The target is dynein light chain.

Target sequence: MADINNNSTKDLTECISISKNKAIIKSVDMNEDMKIDAIDCAISAIKKYNVEKDIAAYIKNEFDKKFGTTWHCIVGRNFGSYVTHETKHFIYFYLGQIAFLLFKSG

Starting minibinder sequence: GKRREMILQNFEFGNDLELELEVYDANNNLLLDRTETVSVESPEEFMRRAREAYREIRRQHGGQDIKMFAILYRKDGGVVVVELTAEDQ

Computed backbone of the complex, before any changes:
């Protein structure tokens, strides 16, 4: 593990190390296979990008490709939300201290 | 079917928030994604500003049905997001 003095980068790196086996699902309406894909995709996104908007865009684009349009993804440290989703196409989860909201709408 | 999901948190409103508006047309093409620094003192003020932005953007696009996400960010990483559609008018 690289020790980087950038607090944002260090948080992401430690989340990857901790959350490979410890994704914490806060709310979900999604089948099991798609749930696993969401978590794996988020792990990949964190490895590639440091900025929450870029992480979200990666996940949204991968899910659009794999499961059809239109997915929305927002990444932050904690959430309030009031959104509409198609049934069986919603997940809200954490990898470490990073929160992911991913859902299909339209 | 469809479901409306509510995730609750204590979001502290105030100064130096970033408001992002993400707007899609009826075919889910992204029309607009803009962010500005704002001060919002309450959830009621946030919703009023979001609805006003929705109506203005809809007028700018010929009154077409649009879907808008209004996303408010705190510097500490807290986020609140609301979805507005023509049904929410």
């Amino acid at each position: 593990m690289a020790d980087i003095n950038n607090n944002s980068t260090k948080d992401l790196t430690e989340c990857i190390s901790i959350s490979k086996n410890k994704a914490i699902i806060k709310s979900v309406d999604m089948n099991e296979d798609m749930k696993i894909d969401a978590i794996d995709c988020a792990i990949s996104a964190i490895k590639k990008y440091n900025v929450e908007k870029d992480i979200a865009a990666y996940i949204k684009n991968e899910f659009d490709k794999k499961f059809g349009t239109t997915w929305h993804c927002i990444v932050g440290r904690n959430f309030g939300s009031y959104v509409t989703h198609e049934t069986k196409h919603f997940i809200y989860f954490y990898l470490g201290q990073i929160a992911f909201l991913l859902f299909k709408s339209g | 079917g469809k479901r409306r999901e509510m995730i609750l948190q204590n979001f502290e409103f105030g100064n130096d928030l970033e408001l992002e508006l993400e707007v899609y047309d009826a075919n889910n093409n992204l029309l607009l994604d803009r962010t500005e620094t704002v001060s919002v003192e309450s959830p009621e003020e946030f919703m009023r500003r979001a609805r006003e932005a929705y109506r203005e953007i809809r007028r700018q696009h010929g009154g077409q049905d649009i879907k808008m996400f209004a996303i408010l960010y705190r510097k500490d990483g807290g986020v609140v997001v609301v979805e507005l559609t023509a049904e929410d008018q």

All structures and outcomes below are computed predictions, and none comes from an experiment.

The first design applies Y73R+E83Q to the starting binder, the initial reference. Binder Tyr73 only grazes target Lys53 and Ile74, while binder Glu83 pairs its backbone with target Tyr82, rests on Val83 and hydrogen-bonds to Thr84. The design is predicted to outperform the reference and takes its place. Arg73 forms a salt bridge with target Glu52 and a hydrogen bond to the Val75 backbone. Gln83 keeps the backbone pairing and adds a hydrogen bond to target Ser105. Both new polar interactions plausibly help, although their contributions cannot be separated.

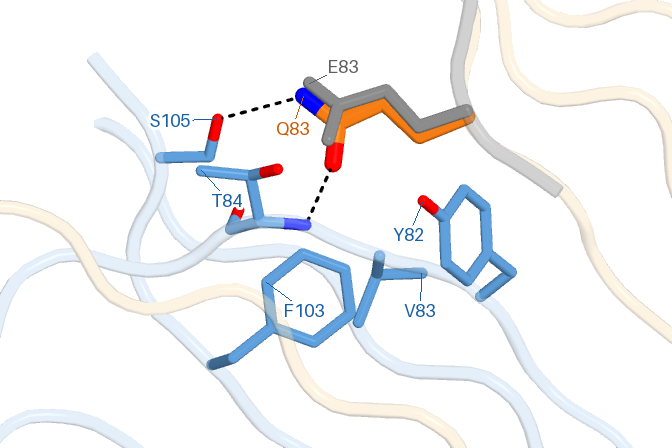
E83Q is shown with target Tyr82, Val83, Thr84, Phe103 and Ser105, with the old side chain gray, the new one orange and target residues blue. Here and below, any dashes link polar atoms that lie close in one sampled model; a bond that most other predictions lack is treated as absent in the text.

E5P+Q9N alters the binder's N-terminal loop, where Glu5 hydrogen-bonds to target Ser27 and the Val83 backbone and touches Phe90. Binder Gln9 lies against target Asn78 and Phe79. The variant shows reduced predicted binding and is set aside. Pro5, which lacks a backbone NH, contacts target Tyr82 instead, and binder Asn9 hardly reaches the target. The first three binder residues also lose contacts, so a loosened N-terminus may explain the decline in this design.

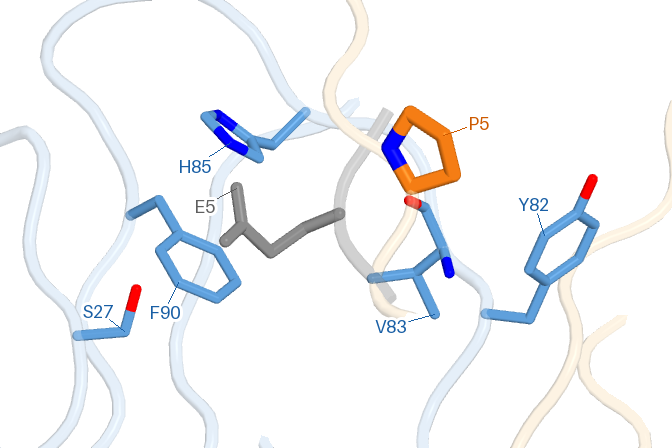
E5P is shown with target Ser27, Tyr82, Val83, His85 and Phe90.

L8Q+V80L replaces binder Leu8, which brushes target Phe79, and binder Val80, which sits on target Gly80. With these substitutions, predicted binding improves, and the design becomes the reference. Gln8 and Leu80 touch the same partners as their predecessors, and small gains and losses elsewhere offer no clear explanation.

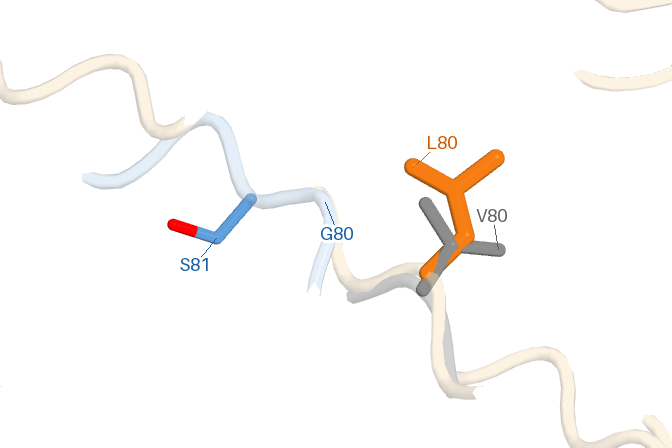
V80L is shown with target Gly80 and Ser81.

K67G+F69Y changes the binder's third strand. Lys67 hydrogen-bonds to target His72 and the Ser105 backbone, and binder Phe69 lies against target His72 and Phe103. Relative to the reference, the pair greatly weakens the modelled association and is dropped. Gly67 makes no lasting contact, whereas Tyr69 retains the aromatic packing and hydrogen-bonds to target Ser105. The lost lysine bonds, glycine's flexibility within a strand or the cost of burying a hydroxyl could each contribute.

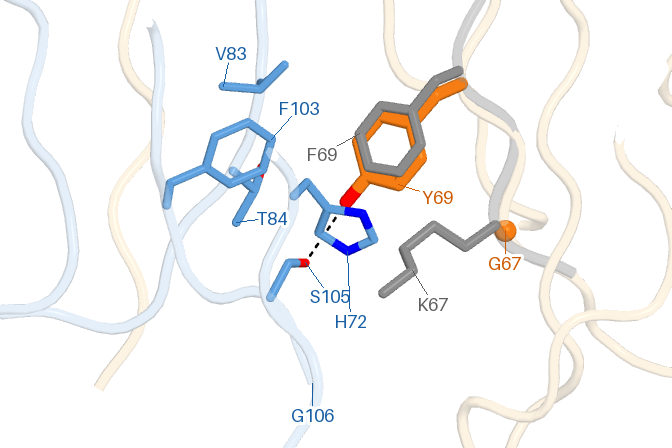
K67G+F69Y is shown with target His72, Val83, Thr84, Phe103, Ser105 and Gly106.

R3K+Y24L replaces binder Arg3, which forms a salt bridge with target Asp29 and pairs with the His85 backbone, and binder Tyr24, which rests on target His72. The reference is expected to remain the better binder and is kept. Lys3 holds target His85 but loses the salt bridge despite its positive charge, and binder Leu24 still meets target His72. Leucine may cover the histidine ring less well than tyrosine does, but neither substitution is isolated.

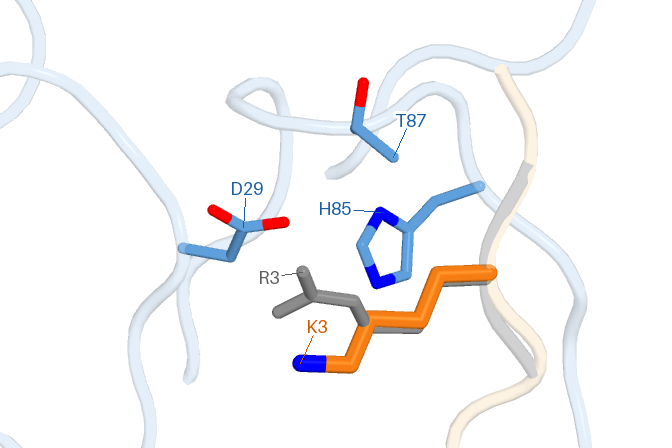
R3K is shown with target Asp29, His85 and Thr87.

Q9I+Q83E changes binder Gln9, which touches target Asn78 and Phe79, and binder Gln83, which contacts target Tyr82 through Thr84 and Ser105. The variant shows sharply reduced predicted binding and is not retained. Ile9 packs along target Asn78 through Gly80, while binder Glu83 trades the hydrogen bond to target Ser105 for one to Thr84. A carboxylate may be less welcome than a neutral amide this close to the target's C-terminus, though the isoleucine may share responsibility.

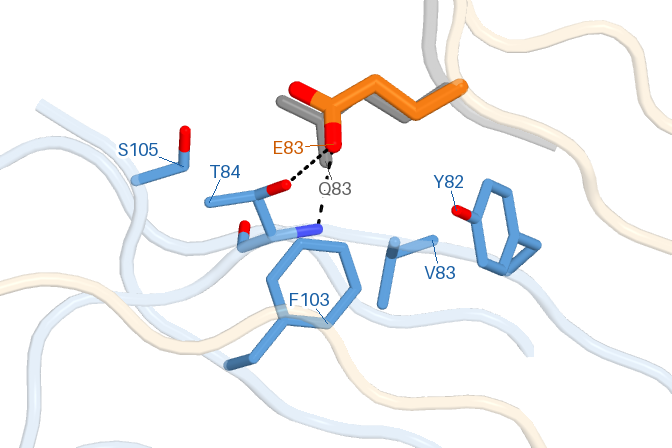
Q83E is shown with target Tyr82, Val83, Thr84, Phe103 and Ser105.

K2G+V81N replaces binder Lys2, which leans on target Thr84, and binder Val81, which pairs with the backbone of target Gly80 and Tyr82 and touches Phe79 and Ser81. With this pair, predicted binding weakens greatly, and the reference stands. The binder cannot be placed reliably, so its new contacts are unknown. Asparagine is polar and a poorer strand former than valine, which may undermine the pairing.

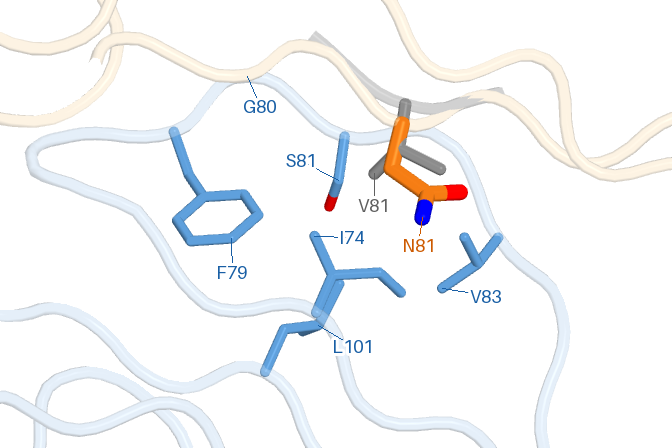
V81N, laid onto the earlier design's pose, is shown with target Ile74, Phe79, Gly80, Ser81, Val83 and Leu101.

K2H+V79G again changes the lysine beside target Thr84, together with binder Val79, which pairs with target Asn78 and Gly80 and packs against Phe79. The substitutions substantially weaken the computed association relative to the reference and are discarded. His2 touches target Thr84 and Glu86. Binder Gly79 keeps the backbone bonds without the packing, binder Ile7 loses some packing, and Arg73 loses its salt bridge. This suggests that backbone pairing needs side-chain support here.

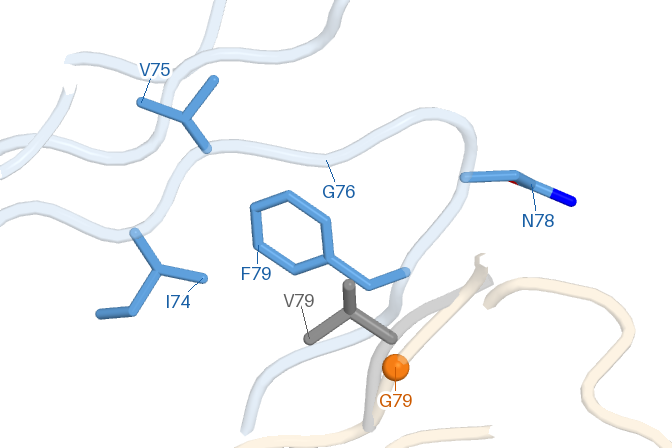
V79G is shown with target Ile74, Val75, Gly76, Asn78 and Phe79.

F69W+Q83T alters binder Phe69, which sits against target His72 and Phe103, and binder Gln83, which hydrogen-bonds to target Tyr82, Thr84 and Ser105. The reference is predicted to be the better binder by far and is retained. No dependable bound arrangement emerges. Tryptophan may be too bulky, or threonine too short to replace glutamine, but there are no contacts to check either idea against.

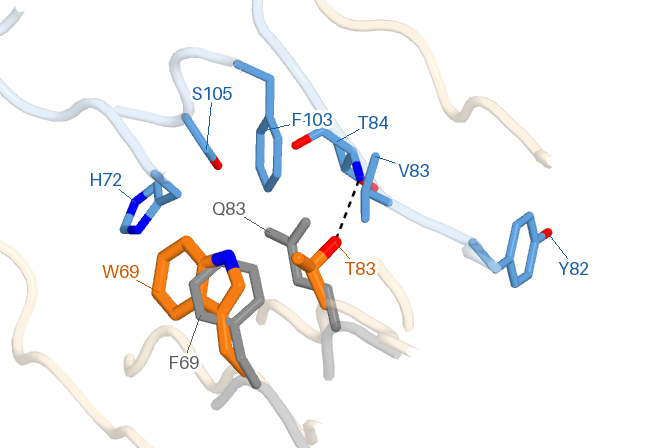
F69W+Q83T is shown with target His72, Tyr82, Val83, Thr84, Phe103 and Ser105.

E5K+I7Q replaces binder Glu5, which contacts target Ser27, Val83 and Phe90, and binder Ile7, which pairs with target Ser81 and nestles against Phe79, Ser81 and Tyr92. The variant shows reduced modelled binding and is not adopted. Despite the charge reversal, Lys5 preserves the glutamate's contacts and adds target His85. Gln7 keeps the backbone pairing but packs only against target Tyr92, so diminished hydrophobic contact is the likelier cause.

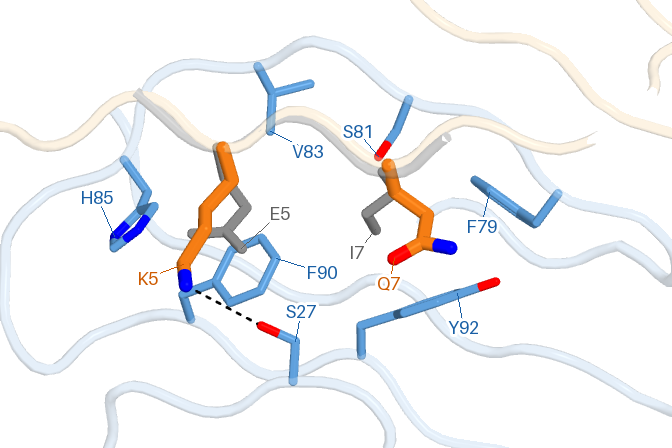
E5K+I7Q is shown with target Ser27, Phe79, Ser81, Val83, His85, Phe90 and Tyr92.

R3H+I7A changes the same isoleucine along with binder Arg3, the partner of target Asp29 and His85. With these substitutions, expected binding falls steeply, leaving the reference in place. His3 merely rests on target His85, and binder Ala7 just skims target Phe79. Both positions lose their backbone pairing, which suggests that alanine is too small to hold the loop in register.

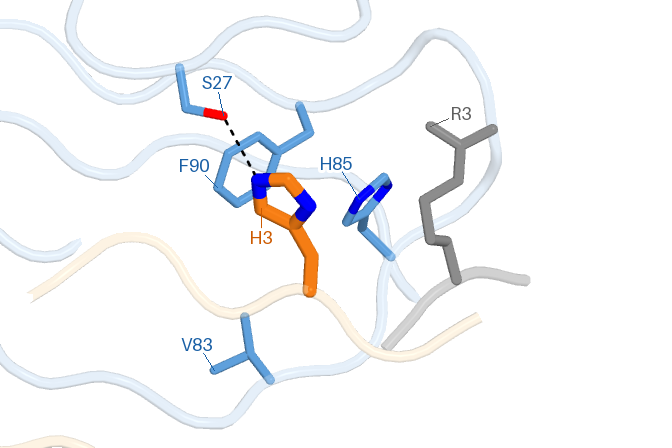
R3H is shown with target Ser27, Val83, His85 and Phe90, with the old binder laid onto the new pose.

E5P+Q9N is applied again, now to a reference carrying L8Q+V80L. Binder Glu5 contacts target Ser27, Val83 and Phe90, and binder Gln9 touches target Asn78 and Phe79. Relative to the reference, the pair strengthens the predicted association and is carried forward. Pro5 gives up the glutamate's hydrogen bonds but settles against target His85 and Phe90. Binder Asn9 hydrogen-bonds to target Asn78 and the Gly80 backbone, and the first three binder residues stay attached. That better seating probably accounts for the opposite outcome, although the contacts do not reveal how the changed background permits it.

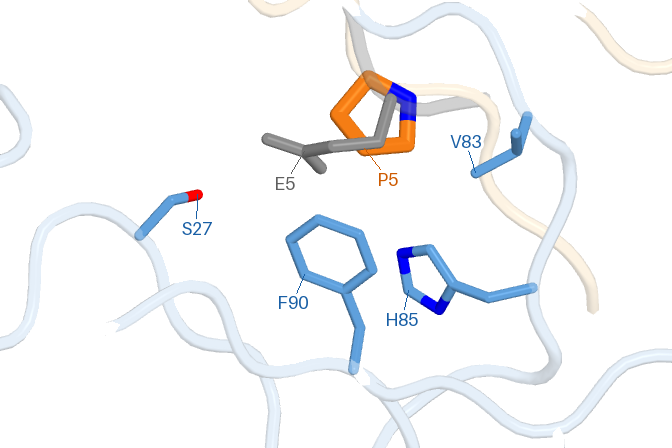
E5P is shown with target Ser27, Val83, His85 and Phe90.

R73L+L80V replaces binder Arg73, which engages target Glu52 and the Val75 backbone, and binder Leu80, which covers target Gly80. The new reference is expected to bind far better than this design and is kept. Leu73 has no persistent target contact, and Val80 scarcely reaches target Gly80. Leucine can supply neither the salt bridge nor the side-chain hydrogen bond, a likely cost alongside the thinner packing at binder position 80.

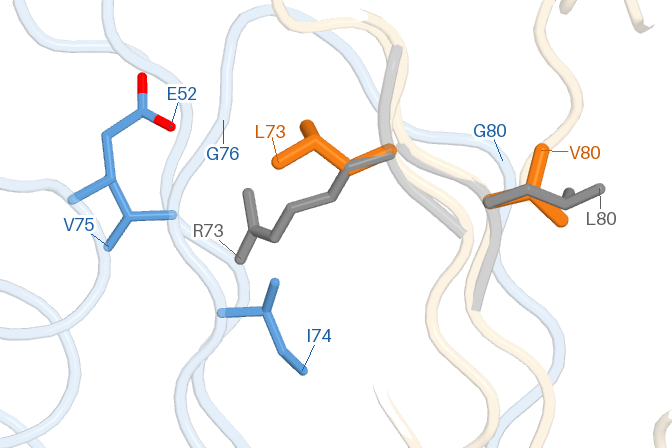
R73L+L80V is shown with target Glu52, Ile74, Val75, Gly76 and Gly80.

V81G+Q83L changes the binder's fourth strand, where Val81 and Gln83 run along target Gly80 through Thr84 and the glutamine reaches target Ser105. The variant shows greatly reduced computed binding and is set aside. Its position on the target is uncertain. Glycine probably loosens the strand, and leucine lacks the amide needed for glutamine's side-chain hydrogen bonds.

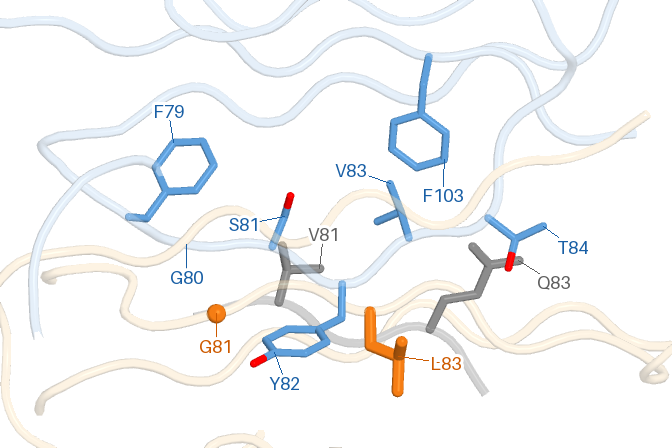
V81G+Q83L is shown with target Phe79, Gly80, Ser81, Tyr82, Val83, Thr84 and Phe103.

N9P+Q83F replaces binder Asn9, which hydrogen-bonds to target Asn78 and Gly80, and binder Gln83, which does so to target Tyr82, Thr84 and Ser105. With this pair, predicted binding weakens severely, and the reference is unchanged. Again no trustworthy complex results. Both substitutions remove an amide, and proline's rigidity or phenylalanine's bulk may add to the penalty.

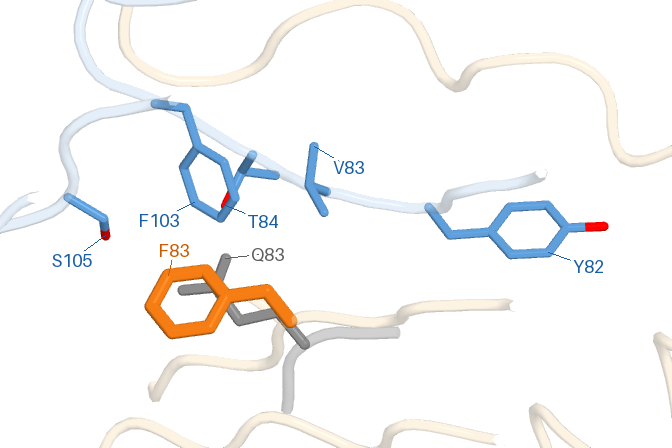
Q83F is shown with target Tyr82, Val83, Thr84, Phe103 and Ser105.

K2N+I7N alters binder Lys2, beside target Thr84, and binder Ile7, now lodged against target Ser81, Phe90 and Tyr92. Relative to the reference, it greatly weakens the modelled association and is dropped. Both asparagines make only glancing contact, the backbone pairing with target Ser81 disappears, and binder Gly1 and Arg4 lose interactions too. A small polar residue at position 7 seems unable to anchor the loop among the target's aromatic rings.

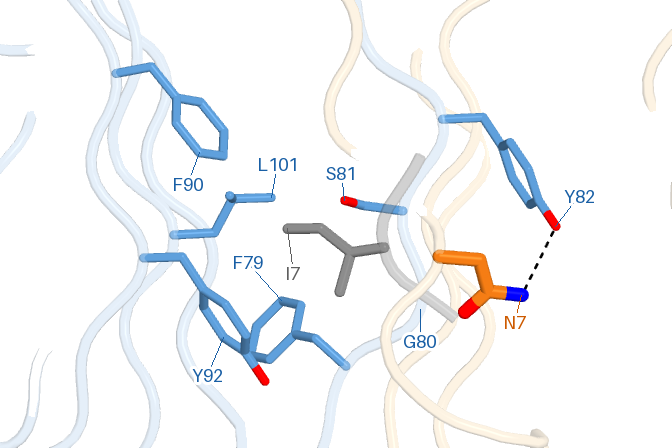
I7N is shown with target Phe79, Gly80, Ser81, Tyr82, Phe90, Tyr92 and Leu101.

K2R+N9I changes the same lysine and binder Asn9, which contacts target Asn78 through Gly80. The reference is predicted to remain the better binder and stays. Arg2 preserves the contact with target Thr84, while binder Ile9 lies on target Phe79 and Gly80 without hydrogen bonds. Isoleucine's branched side chain may pack too poorly to make up for those bonds.

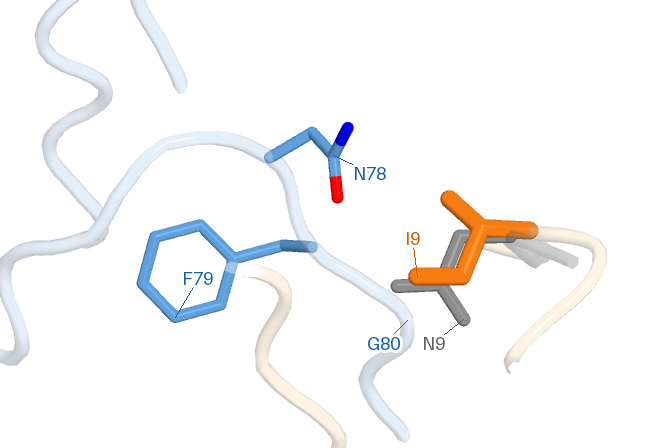
N9I is shown with target Asn78, Phe79 and Gly80.

F69Y+V82N replaces binder Phe69, which contacts target His72, Val83 and Phe103, and binder Val82, which lightly touches target Tyr82. The variant shows much lower expected binding and is discarded. Tyr69 keeps the packing and adds hydrogen bonds to target His72 and Ser105, while binder Asn82 rests on target Tyr82. These gains do not explain the decline. Both Tyr69 designs fare badly, hinting that the hydroxyl is costly, but each also puts a poor strand former into the binder's sheet.

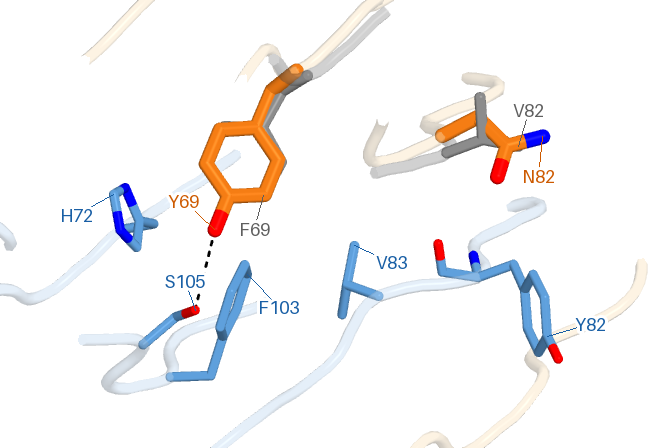
F69Y+V82N is shown with target His72, Tyr82, Val83, Phe103 and Ser105.

R3H+N9M changes binder Arg3, which contacts target Asp29, His85 and Thr87, and binder Asn9, which hydrogen-bonds to target Asn78 and Gly80. With these substitutions, predicted binding holds about steady, and the reference is retained. His3 lacks the salt bridge but pairs with the backbone of target His85 and hydrogen-bonds to Thr87. Binder Met9 stretches along target Asn78 through Gly80. The new contacts may offset those lost, implying that neither the salt bridge nor the asparagine's hydrogen bonds are indispensable.

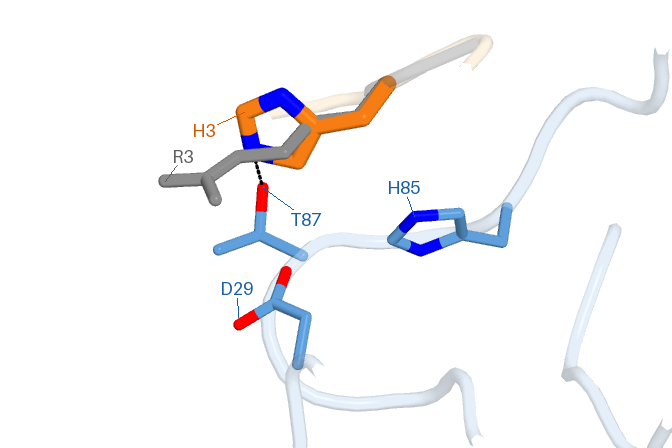
R3H is shown with target Asp29, His85 and Thr87.

The best design overall carries E5P+L8Q+Q9N+Y73R+V80L+E83Q. Its interface is modelled with confidence, and it is predicted to bind far better than the starting binder.

Final sequence: GKRRPMIQNNFEFGNDLELELEVYDANNNLLLDRTETVSVESPEEFMRRAREAYREIRRQHGGQDIKMFAILRRKDGGVLVVQLTAEDQ

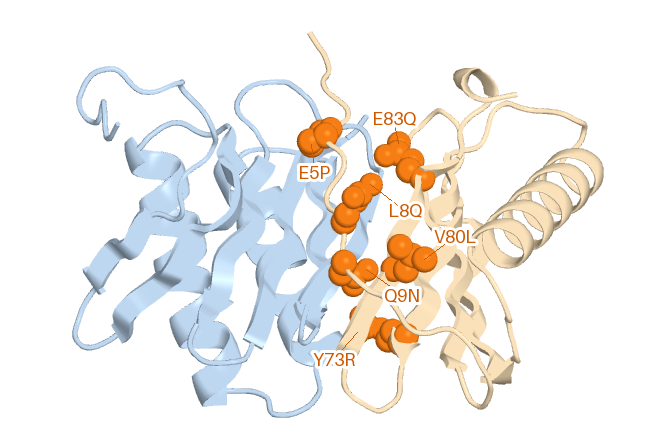
The final complex is shown with the target pale blue, the binder pale orange and the side chains that differ from the start as orange spheres.

The predictions favor a binder that pairs its backbone with the target's Arg77 to Thr87 segment through both the N-terminal loop and the fourth strand. Because substitutions come in pairs, preferences at single positions remain inferences. In the loop, binder position 7 favors a substantial hydrophobic side chain against target Phe90 and Tyr92, and every design replacing its isoleucine fares worse. Positions 3, 5 and 9 allow more variety, with Pro5 and Asn9 helping together only in the background containing Gln8 and Leu80.

In the binder's sheet, the predictions favor valines at 79 and 81, leucine at 80 over target Gly80, and a neutral amide at binder position 83 that reaches target Thr84 and Ser105. They also favor binder Arg73 opposite target Glu52, and retaining binder Tyr24, Lys67 and Phe69 around target His72. They disfavor introducing glycine or asparagine into the contacting strands, enlarging the ring at binder position 69, placing isoleucine or proline at 9, and exchanging Gln83 for an acidic, shorter or hydrophobic residue.